Tuning a minibinder against a bacterial VOC family protein

The target, a VOC family protein: MFARVSHIGVVVKDMEDALNVYTDILGLDPPEHQMDIPELGFKNAMLYMGDLGIELMQTTSTDPKNEFVRFLDRHGEGVYHLCVIVDDIEAQIKSLRAKGAEVLEVPPSQTIGQKRAFVKRRSAKGVLIEMMQG

The starting minibinder: SEEEKKFEKELREFLRNSSGIGILYAFMKLAGVSEEEVEEAMKDAEKFEELLERGIKKTLEKFRERLRR

Here is the predicted structure of the unmutated complex.
Amino acid sequence: MFARVSHIGVVVKDMEDALNVYTDILGLDPPEHQMDIPELGFKNAMLYMGDLGIELMQTTSTDPKNEFVRFLDRHGEGVYHLCVIVDDIEAQIKSLRAKGAEVLEVPPSQTIGQKRAFVKRRSAKGVLIEMMQG
Amino acid sequence: SEEEKKFEKELREFLRNSSGIGILYAFMKLAGVSEEEVEEAMKDAEKFEELLERGIKKTLEKFRERLRR
């Protein structure tokens, strides 16, 4: 069962511009965390709207096969995904699949942390839903 | 080096806190692993960890190249 919303991911073209929008114009506090990893061609910043996390995500990749490049080409800037916390991720995956939803499992690891699962966009009217264990 | 150790720590924190499957795919592409290979490796947690560590090594190699510039 989906217990609560953790955050949304928003793909943006320019991190400084997006941060000005979300802080100066929209009035959110400065990001609690920012990362820039040029080797990955990726930046993010985590802001909060109340309890809801807003993860701003920018790629500097020009690879047309890059997931975020494809997203920008089709949609422009916008909400990429929704992350929810579930009470029992294994039971939730099983239940979703029994009802015909397509779910991608990502195992736990020392590198990326706890197990995660993704309800594919085709199964959620275009919304990519990330599930994490509460 | 201290710079490399700090960068690796930040990279691991980024990956642990990363949202969205797209970051994982982009990260693994640096290790030369296709999306299909990543998804197949996800069925075996030990193999998946090996691929992730390989991605970290490749990213650190790129970081070292950047430091030399």

The target's site combined hydrophobic patches (Met35, Ile37, Leu40 and Phe42; Leu104, Val106 and Phe118), a loop running from Pro107 to Gly113, and polar residues including His7, Glu67 and Arg116. The binder met it with four helices and a short loop. All structures and binding effects here were computed, not measured. Each mutant was built on and compared with the parent sequence, the best design up to that point.

Mutant 1. Leu30→Phe and Leu52→Ala changed binder leucines that rested against the target's Leu40 and Thr111/Ile112, respectively. Predicted affinity fell. Both new residues kept those partners, but binder Phe14 lost target Leu40. The ring may have crowded that patch, or alanine may have covered the loop less well.

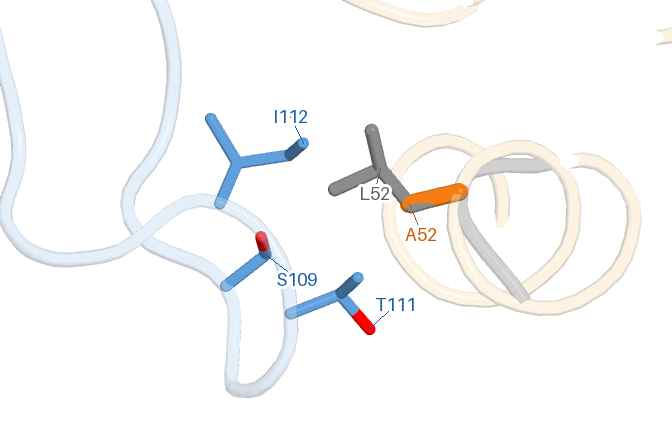
Leu52→Ala near target Thr111 and Ile112, with the old side chain gray, the new one orange and target residues blue. In every panel, a dashed line is a polar contact in that particular model; some don't hold up in repeat predictions, and the text doesn't count them.

Mutant 2. Arg16→Lys replaced a side chain that touched target Ile112 and hydrogen-bonded to the Gln110 backbone. The substitution was predicted to be neutral. Lysine lost that bond but lay against Thr111 and Ile112 and kept the backbone bond to target Arg116, which apparently sufficed.

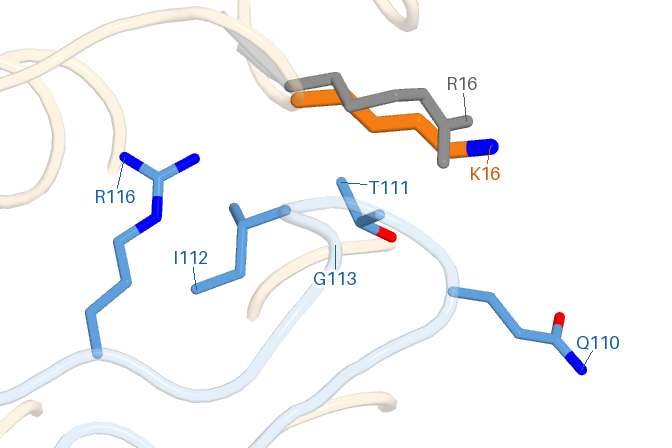
Arg16→Lys with target Gln110, Ile112 and Arg116.

Mutant 3. Leu30→Ala, Glu49→Asp and Phe63→Asp altered contacts with the target's Leu40, Ser109–Thr111 and Glu39, respectively. Predicted affinity decreased. Alanine hardly reached Leu40, the shorter acid at 49 lost its hydrogen bonds, and the binder's new Asp63 put negative charge beside target Glu39. Any of these could have contributed.

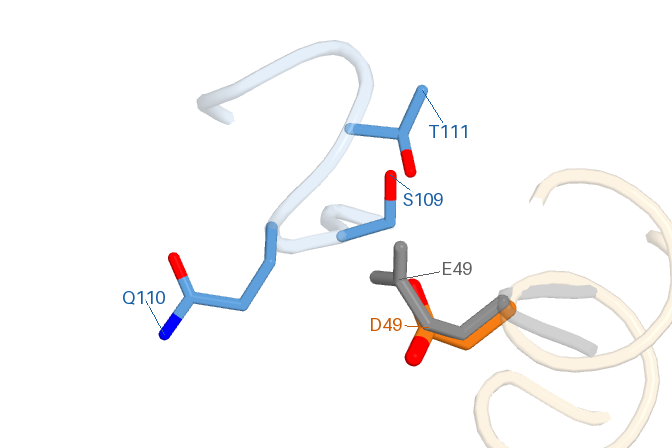
Glu49→Asp beside target Ser109, Gln110 and Thr111.

Mutant 4. Ala26→Val enlarged a residue that grazed target Asn66, while Glu35→Arg reversed a charge paired with target Arg70. Predicted affinity rose, and both substitutions entered the parent sequence. Valine reached target Phe68, plausibly adding hydrophobic burial. Arginine formed a salt bridge with target Glu67, though it sat near the like-charged Arg70.

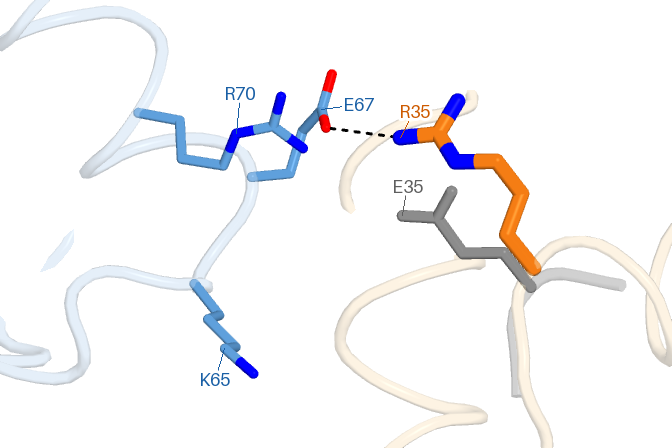
Glu35→Arg with target Lys65, Glu67 and Arg70.

Mutant 5. Ser18→Phe, Ile21→Leu and Arg35→Pro changed residues that engaged the target's Arg116, Leu104/Phe118 and Glu67, respectively. Predicted affinity was essentially unchanged. Leucine kept isoleucine's hydrophobic partners, while neither phenylalanine nor proline made a stable contact. The salt bridge therefore seemed dispensable, at least in this combination.

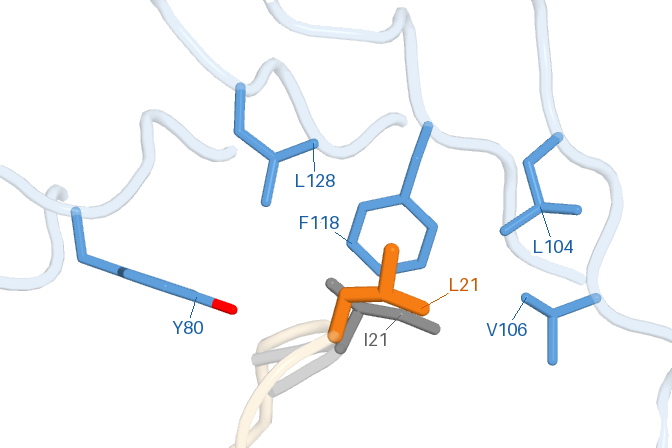
Ile21→Leu among target Leu104, Val106 and Phe118.

Mutant 6. Ser18→Glu and Ser19→Arg replaced loop residues bonded to target Arg116 and His7, and Phe48→Ile removed a ring lying on target Val106, Pro107 and Ile112. The mutant scored below the parent sequence. Both loop bonds survived, but isoleucine only brushed Pro107. Lost packing was a plausible cause, although the new charges could also have mattered.

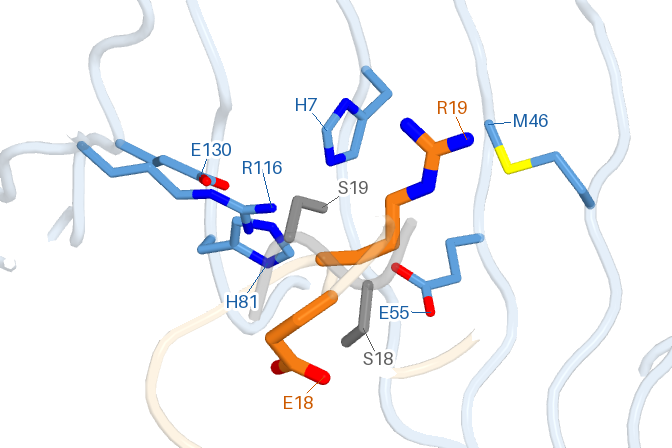
Ser19→Arg and Ser18→Glu near target His7, His81 and Arg116.

Mutant 7. Phe14→Leu trimmed a side chain nestled against the target's Met35, Ile37, Leu40 and Phe42. Predicted affinity increased, so the substitution was carried forward. Leucine kept all but Leu40, while binder Glu13 reached target Met35 and binder Gly20 gained a backbone bond to target His81. The binder may have settled differently against the site.

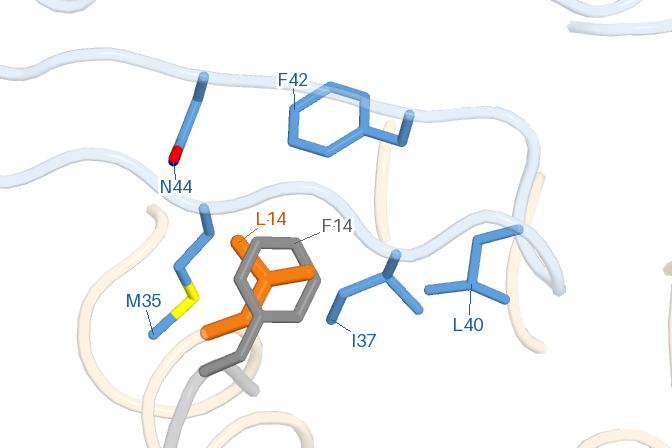
Phe14→Leu against target Met35, Ile37, Leu40 and Phe42.

Mutant 8. Glu49→Ile replaced an acid that touched target Ser109 and hydrogen-bonded to Gln110 and Thr111. The mutant scored level with the parent sequence. Isoleucine retained only the Ser109 contact, but binder Arg12 picked up a bond to Thr111, perhaps compensating.

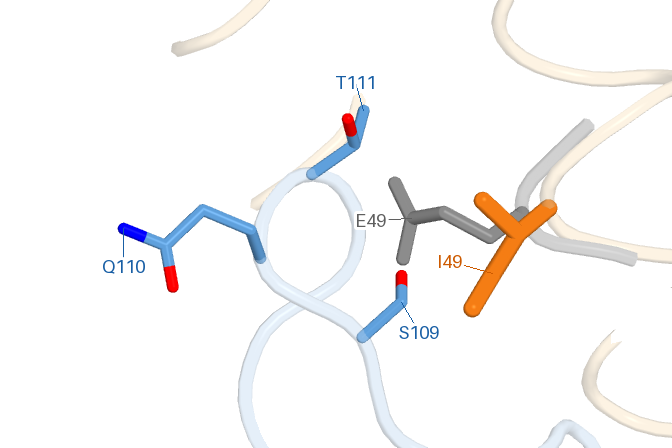
Glu49→Ile beside target Ser109, Gln110 and Thr111.

Mutant 9. Ser19→Ala removed a hydroxyl from a residue bonded to target His7 and His81. Predicted affinity held steady. Alanine instead touched target Phe42 and made a backbone bond to Glu55, which binder Ser18 also engaged. The loop seemed able to trade partners.

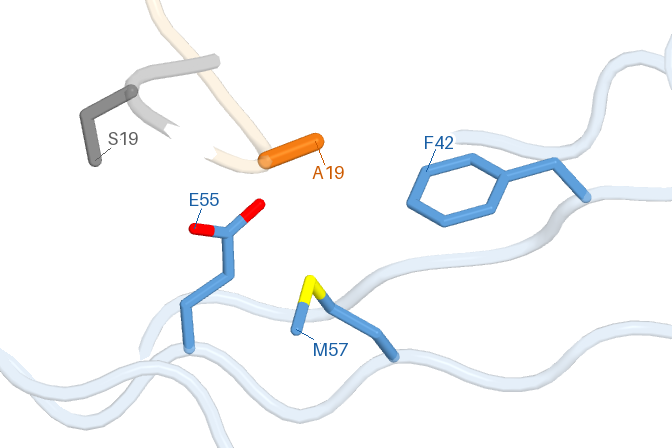
Ser19→Ala near target Phe42 and Glu55, with the old binder overlaid on the new pose.

Mutant 10. Arg12→Val changed a residue that scarcely met target Thr111. This was predicted to be neutral. Valine made firmer contact with Thr111 as binder Leu15 let go of it, possibly an even exchange.

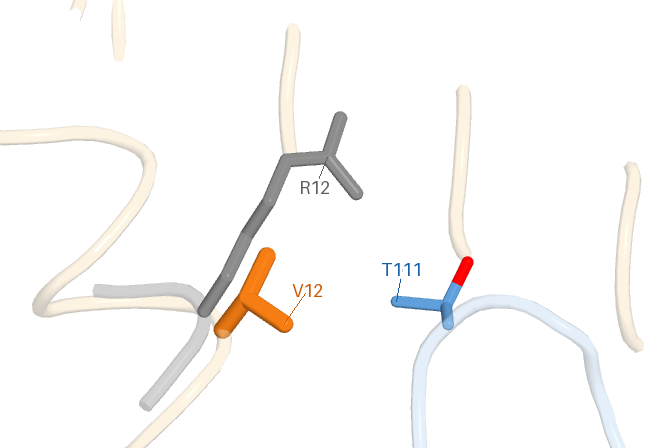
Arg12→Val next to target Thr111.

Mutant 11. Val26→Ala shortened a side chain that now touched both Leu40 and Phe68 of the target. Predicted affinity was lower. Alanine lost both and merely skimmed Asn66. This single reversal showed that valine mattered in the model, probably by filling hydrophobic space.

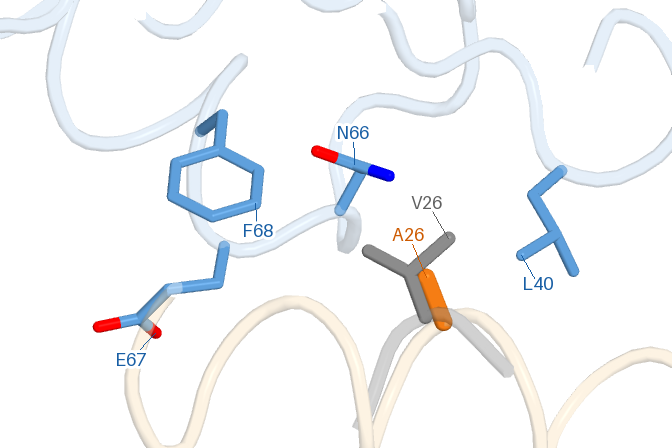
Val26→Ala near target Leu40, Asn66 and Phe68.

Mutant 12. Arg16→Thr and Glu53→Thr replaced side chains bonded to target Gln110 and Thr111, respectively, while Met42→Arg altered one lying across target Leu104, Val106 and Pro107. The combination was predicted to be deleterious. Thr16 found the target's Thr111 backbone, Thr53 had no lasting partner, and Arg42 lost Val106 while bonding to the Glu105 backbone. Charge on that nonpolar patch was one possible cost.

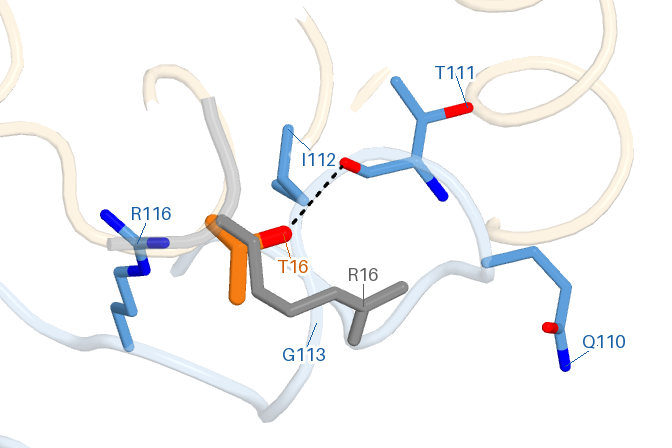
Arg16→Thr with target Gln110, Thr111, Ile112 and Arg116.

Mutant 13. Arg35→Tyr replaced the residue paired with target Glu67 and close to Arg70. Predicted affinity fell, even though tyrosine lay against Glu67 and hydrogen-bonded to its side chain and backbone. Losing the salt bridge was an incomplete explanation, since proline had been tolerated in mutant 5, and the contacts offered no clear alternative.

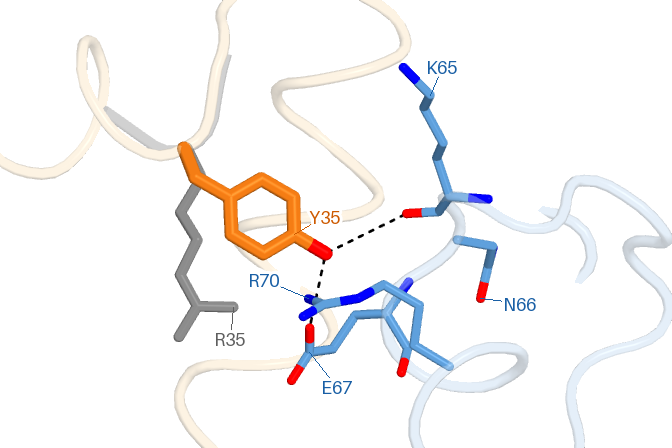
Arg35→Tyr with target Glu67 and Arg70.

Mutant 14. Glu10→Met changed a residue at the fringe of target Met35 and Ile37, Leu14→Phe restored the ring facing those two and Phe42, and Leu30→Val changed one that by now hardly touched target Leu40. The mutant scored above the parent sequence and replaced it. Methionine settled onto Met35 and Ile37, phenylalanine kept leucine's partners, and valine contacted Leu40. Better hydrophobic coverage was a likely reason, but no single substitution could be credited, and leucine had earlier been favored at 14.

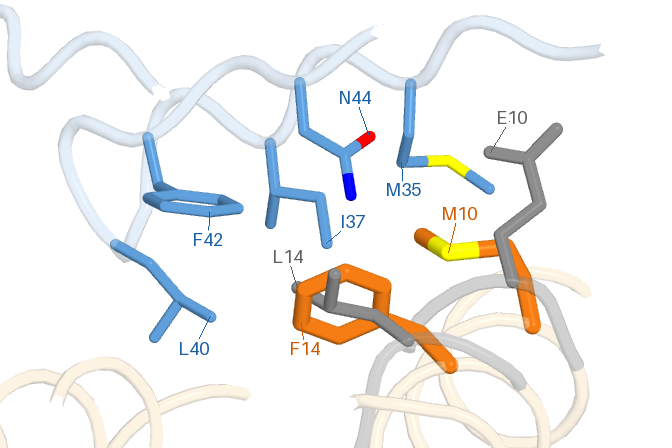
Leu14→Phe and Glu10→Met against target Met35, Ile37 and Phe42.

Mutant 15. Ser18→Phe, this time alone, changed a residue whose backbone bonded to target Arg116. Predicted affinity stayed about the same. The bond persisted and the ring lay on Ile112 and Arg116, but binder Ser19 lost its bond to target Glu130, perhaps offsetting the added packing.

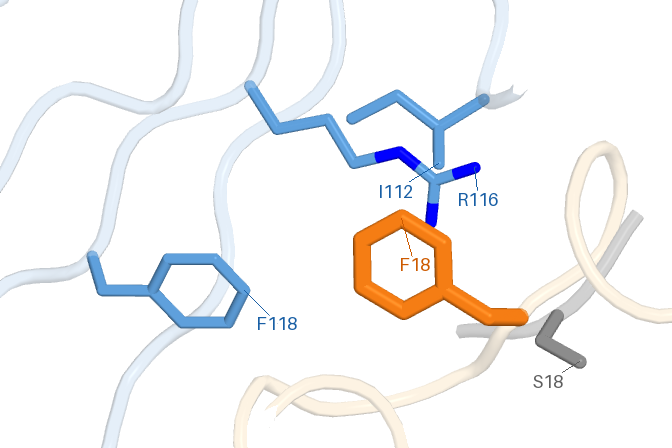
Ser18→Phe beside target Ile112, Arg116 and Phe118.

Mutant 16. Met10→Ala cut back the side chain covering target Met35 and Ile37, and Phe27→Arg replaced a ring only marginally touching target Leu40. Predicted affinity decreased sharply. Alanine barely reached Met35, while arginine moved against Leu40 and binder Val26 lost that contact. Uncovering one hydrophobic spot and bringing charge to another could both have hurt.

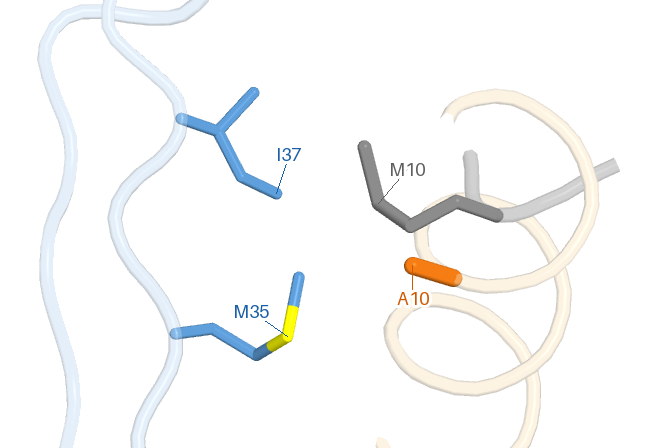
Met10→Ala near target Met35 and Ile37.

The best design was mutant 14, which carried Glu10→Met, Ala26→Val, Leu30→Val and Glu35→Arg relative to the start. Its predicted affinity was far higher than the starting design's, and its interface was modelled with confidence.

Its sequence: SEEEKKFEKMLREFLRNSSGIGILYVFMKVAGVSREEVEEAMKDAEKFEELLERGIKKTLEKFRERLRR

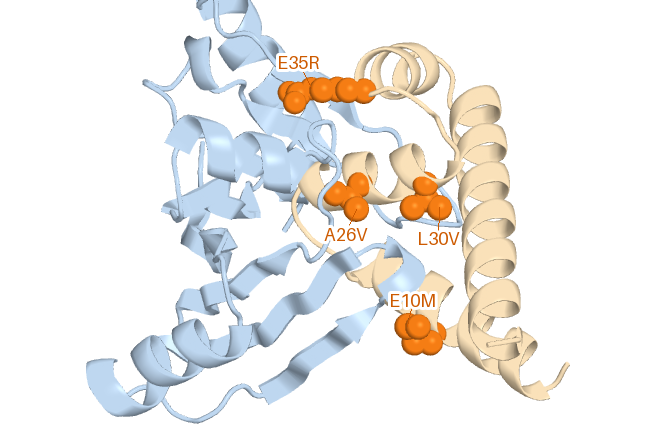
The final complex, with the target pale blue, the binder pale orange and side chains that differ from the start as orange spheres.

For this target, the predictions favored broad hydrophobic coverage. That meant methionine at binder position 10 and phenylalanine or leucine at 14, depending on context, over target Met35 and Ile37. It also meant valines at 26 and 30 against target Leu40, with Val26, the best-supported choice, also reaching Phe68. Binder Met42, Phe48 and Leu52 covered the target's Leu104–Ile112 stretch, though they were only changed alongside other residues.

Polar positions were more forgiving. Binder residues 16 and 18 held target Arg116 through their backbones, and the single substitutions tried at 12, 16, 18, 19 and 49 were predicted to be neutral. Arginine was preferred to tyrosine at 35, facing target Glu67. The predictions argued against alanine at 26 and, less directly, against shrinking the other hydrophobic anchors too far, bringing charge onto the nonpolar patches, or placing an acid beside target Glu39.